The binder, a nanobody, covers a largely helical surface of a bacterial HK97 gp10 family phage protein, where nonpolar side chains lie among polar and charged ones. All structures and binding effects here are computed rather than measured, so they may be mistaken.

Target sequence: MADSFTKFKIRMGLRTEQIKRNAEKAVRRAAVAADTWVVLATPVDTGRARANWLTSIGSIGKETTQDTDGDGTATINASTRKIEQWSLGRGTIYITNSLPYIGLLDKGSSAQRPEGMTAGAIQAAQHQLDNAHLLK

Starting nanobody: EVQLVESGGGVVQPGGSLRLSCAASGSISNALALAWYRQAPGKQRELVALIPGKSISSSADSVKGRFTISRVNAKDTVYLQMNSLRPEDTALYYCYMAWLEGIRHHYYWGQGTLVTVSS

A model of the two together, with the target as the first chain:
Amino acid sequence: MADSFTKFKIRMGLRTEQIKRNAEKAVRRAAVAADTWVVLATPVDTGRARANWLTSIGSIGKETTQDTDGDGTATINASTRKIEQWSLGRGTIYITNSLPYIGLLDKGSSAQRPEGMTAGAIQAAQHQLDNAHLLK
Amino acid sequence: EVQLVESGGGVVQPGGSLRLSCAASGSISNALALAWYRQAPGKQRELVALIPGKSISSSADSVKGRFTISRVNAKDTVYLQMNSLRPEDTALYYCYMAWLEGIRHHYYWGQGTLVTVSS
Repeated sequence: MADSFTKFKIRMGLRTEQIKRNAEKAVRRAAVAADTWVVLATPVDTGRARANWLTSIGSIGKETTQDTDGDGTATINASTRKIEQWSLGRGTIYITNSLPYIGLLDKGSSAQRPEGMTAGAIQAAQHQLDNAHLLK
Repeated sequence: EVQLVESGGGVVQPGGSLRLSCAASGSISNALALAWYRQAPGKQRELVALIPGKSISSSADSVKGRFTISRVNAKDTVYLQMNSLRPEDTALYYCYMAWLEGIRHHYYWGQGTLVTVSS
């Protein structure tokens, strides 16, 4: 007779891998939501500030680019492709903007406060995590 | 695909109010971003308001304190409450939804609803 303890071990292993994969999907989706929000919430003049929302994995990127992105679509798509490469064990996803003036863009505006941009990104990520289904 | 249908536009006097509605044909609960944009004649389309989740929202400087975006997930509907309207707010108003399926972004736009602010 097959050992029921052995069948139990196998079932627990399979559910653990499913939870891990679902958690990875949830984290990626939360990161994409945070990125989407900060890009769209960034004021547009030439679109350079938007284009400088750069994503890195494992280490904080400090680069800037001269690229511009008026509607944010190219920036969001590039970040999403990078985030897709992330999995558990690959370190932290960083979404950064290294332009020296990024913190000043919200001064004098109630809609664009630095606190508002960060808080909104966190809420966007949290919203996706709250809706995640880890046990499917 | 998700379809977005705006309503609630019209002609209103300066200082007046309007509430725009955007009905989605699918669930908005997990949208990456929900927003209202506007485009006045001869101008570029501009972001008016953006909402990422439950309670925090962002509005453009030009409408600060006057426009409020909200969402009712149970109705799959996004709203824009527009108060203290000015002639400069005259524009075609668009609902916008960013959606992620797997790694593919989908960006949905409504056809727009016209708001005219004039005496």

Residues are numbered sequentially along each chain, not by an antibody scheme. Each candidate makes one or more swaps in the incumbent, the best binder so far, and is compared with it.

## Candidate 1

What does P52->N in CDR2 do?

Predicted affinity increases, and this becomes the incumbent. Asparagine keeps proline's packing against target W37 and A124 and adds a hydrogen bond to the backbone of target G120, which proline cannot donate. That bond plausibly helps, but the pose also shifts: binder K54 meets target Q123, Q126 and H127, while binder A31 loses its backbone bond to target Q128.

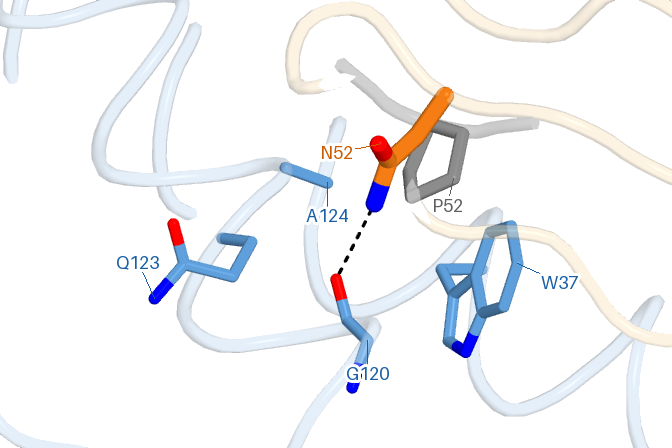
P52->N, with the old side chain gray, the new one orange, and target W37, G120, Q123 and A124 blue. Only one of the repeated predictions is pictured each time, with dashes for its possible hydrogen bonds; the text counts only contacts that most of the models share.

## Candidate 2

How does I51->S in CDR2 fare?

Predicted binding is essentially unchanged, so the incumbent stays. Both side chains only graze target W37. The pose shifts, with gains and losses that may cancel: binder Y37 gains a hydrogen bond to target R50, for example, while binder N30 loses one to target N131.

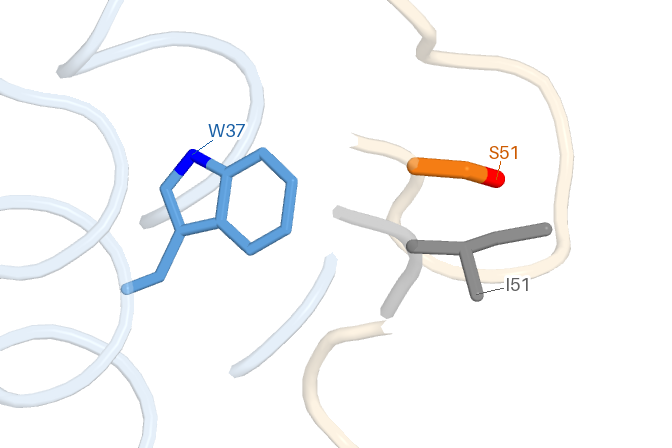
I51->S beside target W37.

## Candidate 3

What follows from H105->P in CDR3?

The modelled interaction gets stronger, and the swap is kept. Proline rests against target I76 and T80, as histidine did. Nearby, binder R104 gains a salt bridge to target E84 and binder Y107 reaches target I76, although binder L100 loses a backbone bond to target R29. Proline's rigid ring may help by positioning its neighbours.

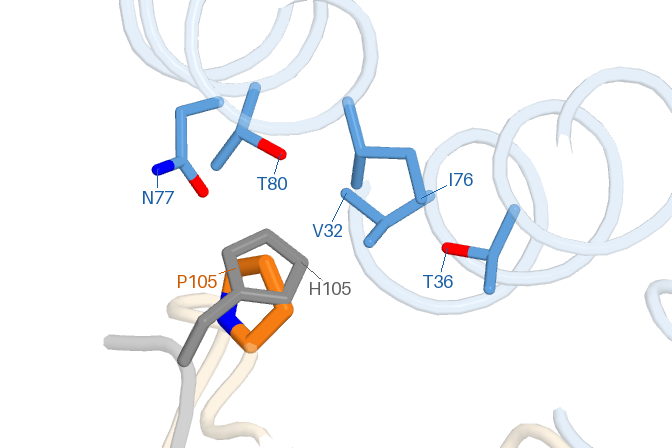
H105->P with target I76, N77 and T80.

## Candidate 4

Does K54->R in CDR2 change anything?

The swap is predicted to be tolerated, without displacing the incumbent. Arginine keeps the salt bridge to target D130 and the packing against Q123 and H127, losing only Q126. Either positive side chain appears to serve.

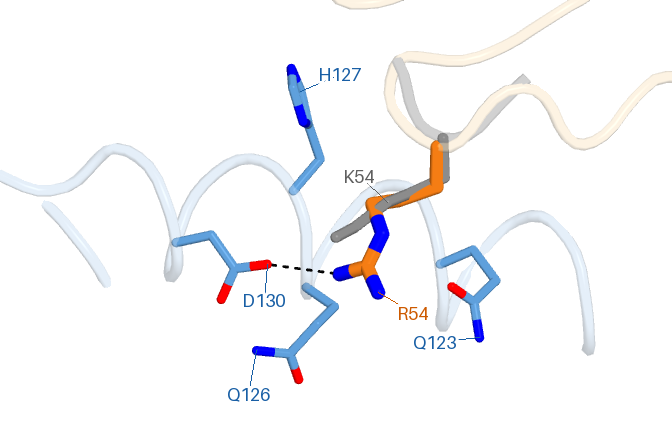
K54->R with target Q123, Q126, H127 and D130.

## Candidate 5

What happens when I56->Y in CDR2 joins A98->S and I103->L in CDR3?

Predicted binding is improved, and all three carry forward. Binder I56 met only target Q123, whereas the broader tyrosine ring also covers W37, A119 and G120. Binder position 98 still just brushes target T36, and 103 still lies against target R28 and E84. Elsewhere, binder G53 gains a backbone bond to target H127, and binder L100 replaces G102 in bonding to target R29. The ring is a plausible contributor, but no swap is tested alone.

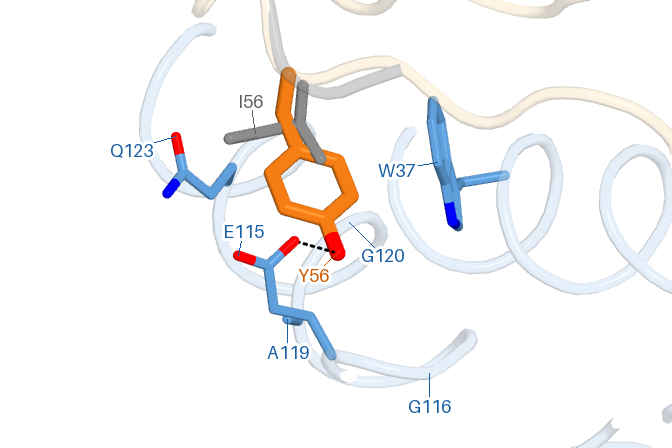
I56->Y with target W37, A119, G120 and Q123.

## Candidate 6

What is the effect of L50->W in CDR2?

Predicted affinity decreases sharply, and the swap is dropped. Leucine fits against target W37, L40 and A41, while tryptophan reaches only W37. Binder N52, Y56 and S58 also lose packing, suggesting that the bulky ring pushes CDR2 away from this nonpolar patch.

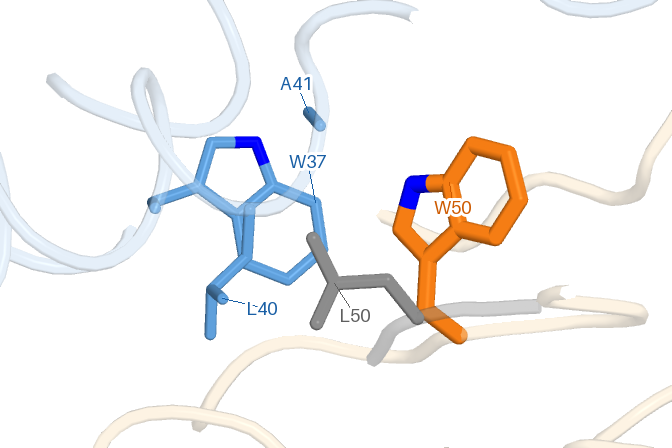
L50->W with target W37, L40 and A41.

## Candidate 7

How do K54->R, Y56->F and P105->V fare together?

The modelled interaction is about as strong as before, and the incumbent remains. In CDR2, R54 and F56 keep their predecessors' contacts, so the tyrosine hydroxyl looks dispensable. In CDR3, valine touches target I76 and T80, where the incumbent's proline now touches only T80.

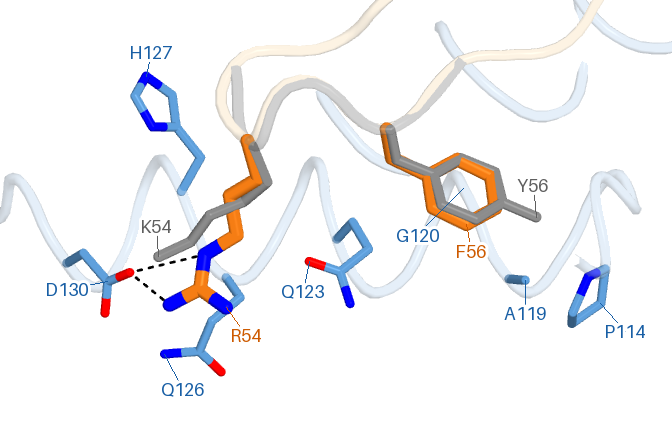
Y56->F and K54->R with target A119, G120, Q123, H127 and D130.

## Candidate 8

What comes of L50->R and I51->A in CDR2, with Y107->F in CDR3?

The set is predicted to be severely damaging and is discarded. The binder takes a different pose, with no stable contact at position 50 or 51. Binder Y107 lay against target T73 and I76 and hydrogen-bonded to N77; phenylalanine instead sits by target W37, A41 and R113. A charge in leucine's nonpolar site is one likely cause and the missing hydroxyl another, but they cannot be separated.

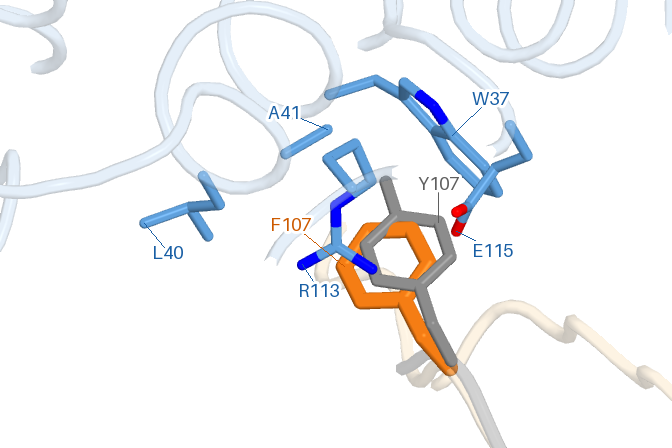
Y107->F with target W37, A41 and R113, the old binder laid onto the candidate's pose.

## Candidate 9

Does S55->D in CDR2 matter?

Predicted affinity holds about level, and the incumbent stays. Neither side chain has a lasting contact with the target, which probably explains why the added charge makes so little difference.

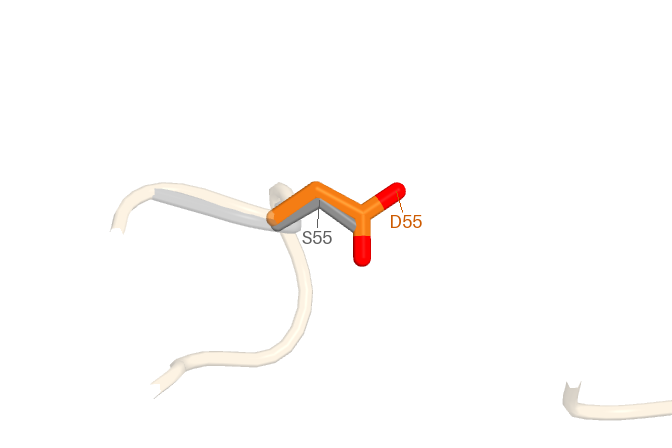
S55->D, with no target residue near enough to draw.

## Candidate 10

What does A33->L in CDR1 do?

Predicted binding is reduced, so alanine stays. It only skims target T36 and L40, whereas leucine presses against W37 and L40, and CDR3 gains contacts with target R29. These gains do not explain the decline, though crowding is possible.

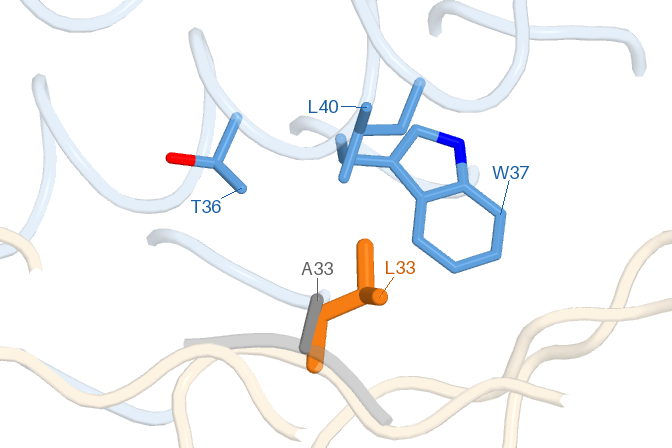
Binder A33->L with target T36, W37 and L40.

## Candidate 11

What results from N30->D, K54->R and S98->V, one in each CDR?

Together they are predicted to be tolerated, but are not adopted. Binder position 30 gives up hydrogen bonds to target Q128 and N131 and merely grazes R29. Binder R54 keeps the salt bridge, while V98 settles against target T36. Added packing may offset the lost bonds.

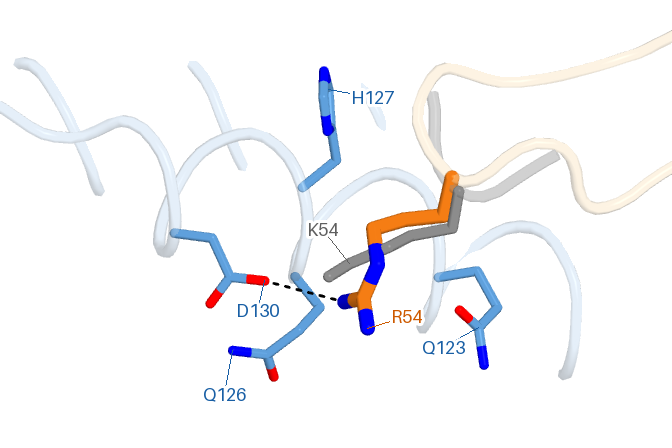
K54->R beside target Q123, Q126, H127 and D130.

## Candidate 12

How does S58->R in CDR2 compare?

Predicted binding is much the same, leaving the incumbent in place. Serine and arginine both lie against target W37, and the longer, charged side chain finds no new partner.

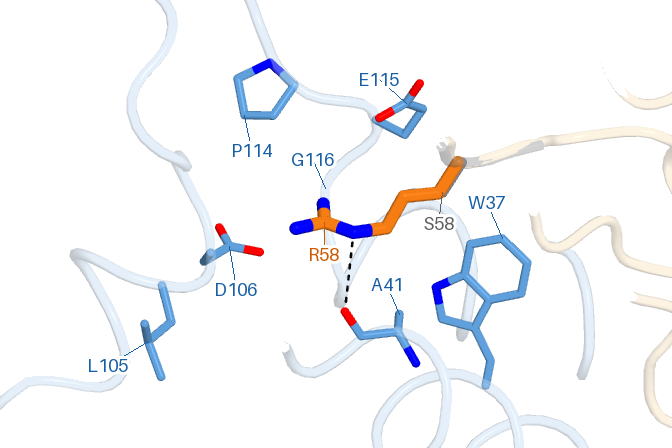
S58->R with target W37, A41, D106 and E115.

## Candidate 13

What happens with N52->L in CDR2, plus Y96->I and L100->D in CDR3?

The modelled interaction gets far weaker, and none is kept. The binder cannot be placed reliably, so its new contacts are unknown. Leucine cannot reproduce N52's side-chain bond to target G120, isoleucine removes the ring that met target L40, and aspartate puts a charge where L100 met target R29 and V32. Any of these could contribute.

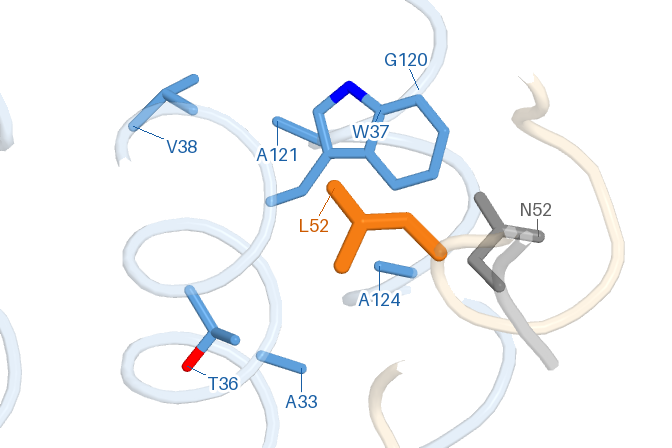
N52->L, laid onto the incumbent's pose, with target W37, G120 and A124.

## Candidate 14

What follows from S98->G in CDR3?

Predicted affinity hardly moves, and serine stays. Its faint contact with target T36 disappears, while binder L32 picks up target V32 and T36. The serine side chain seems to contribute little.

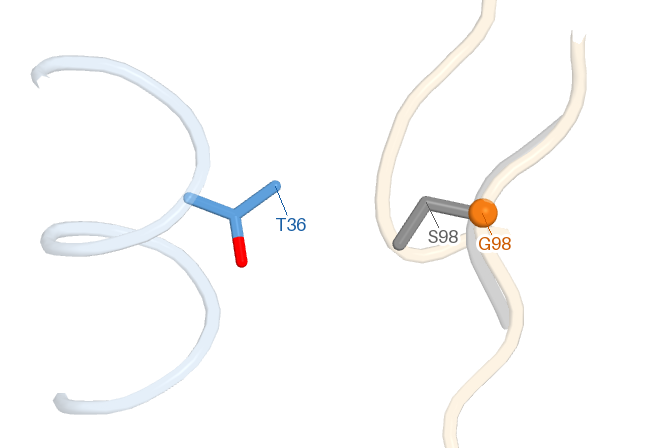
S98->G beside target T36.

## Candidate 15

How do L50->F and K54->Y in CDR2 fare with L100->Q in CDR3?

Predicted binding is greatly reduced, and the incumbent stands. Phenylalanine loses target L40. Tyrosine keeps only target H127, giving up the salt bridge to D130. Glutamine still meets target R29 and V32, but without the backbone bond to R29. Binder S29, N30 and N52 lose hydrogen bonds too. The result echoes L50->W, although the blame may be shared.

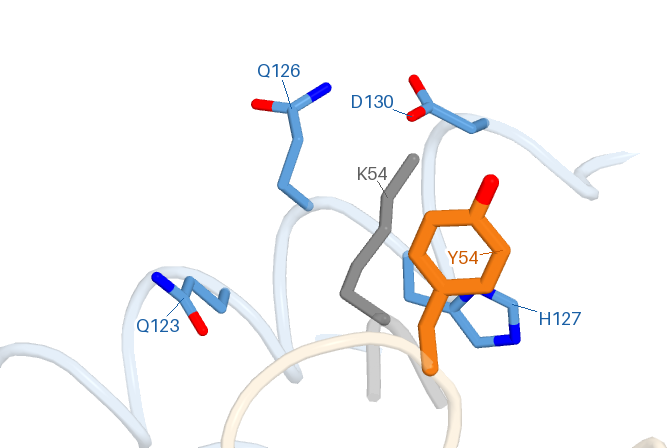
K54->Y with target Q123, Q126, H127 and D130.

## Candidate 16

What is the effect of S57->T in CDR2?

The modelled interaction is practically unchanged, so the swap is left out. Both residues only brush target W37, and the extra methyl group adds no contact.

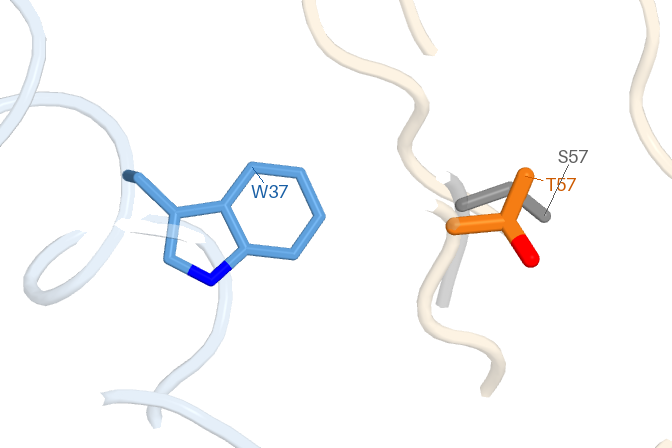
S57->T beside target W37.

## Candidate 17

What comes of S29->T, G53->Q and P105->L, one in each CDR?

Predicted affinity decreases, and the incumbent is retained. Binder Q53 bonds to target H127 and Q128, where glycine's backbone bonded only to H127, and binder L105 adds target I76 to T80. However, binder position 29 loses its backbone bond to target H127, N30 loses its bond to target N131, and N52 and K54 shed some packing. These losses may outweigh the gains, though no swap is isolated.

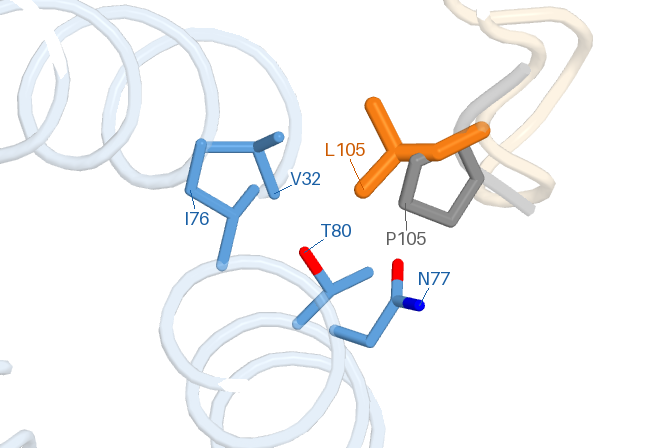
Binder P105->L with target V32, I76, N77 and T80.

## The overall best

Candidate 5 is the best design, with predicted binding far stronger than the start. It carries P52->N, I56->Y, A98->S, I103->L and H105->P.

Final sequence: EVQLVESGGGVVQPGGSLRLSCAASGSISNALALAWYRQAPGKQRELVALINGKSYSSSADSVKGRFTISRVNAKDTVYLQMNSLRPEDTALYYCYMSWLEGLRPHYYWGQGTLVTVSS

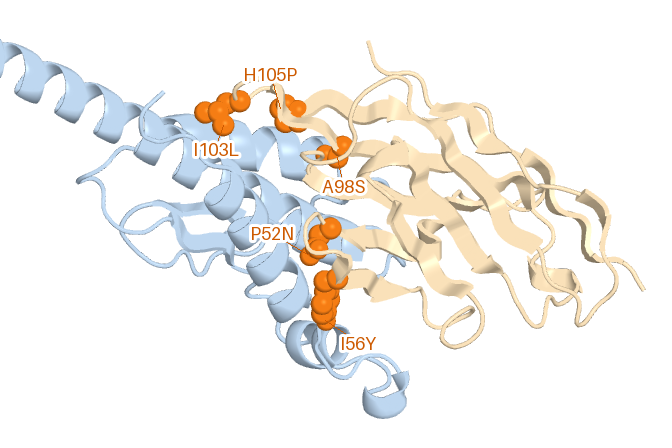
The final complex, with the target pale blue, the binder pale orange, and side chains that differ from the start as orange spheres.

## What this target wants

The predictions favor a CDR2 fitted around target W37 and the helix running from A119 to D130. On the binder, that means leucine at 50 for the nonpolar patch, asparagine at 52 to bond to the target backbone, lysine or arginine at 54 facing target D130, and probably an aromatic ring at 56.

In CDR3, they favor proline over histidine at 105, with valine tolerated in one combination. Binder Y96, L100, L103 and Y107 supply further packing, and S29 and N30 in CDR1 add hydrogen bonds, though none is tested alone. Binder positions 51, 55, 57, 58 and 98 accept the single swaps tried without predicted gain.

The predictions argue against tryptophan at binder position 50 and leucine at 33. Less certainly, because the evidence comes from combined swaps, they also disfavor phenylalanine or arginine at 50 and the loss of the polar contacts at 52, 54 and 107.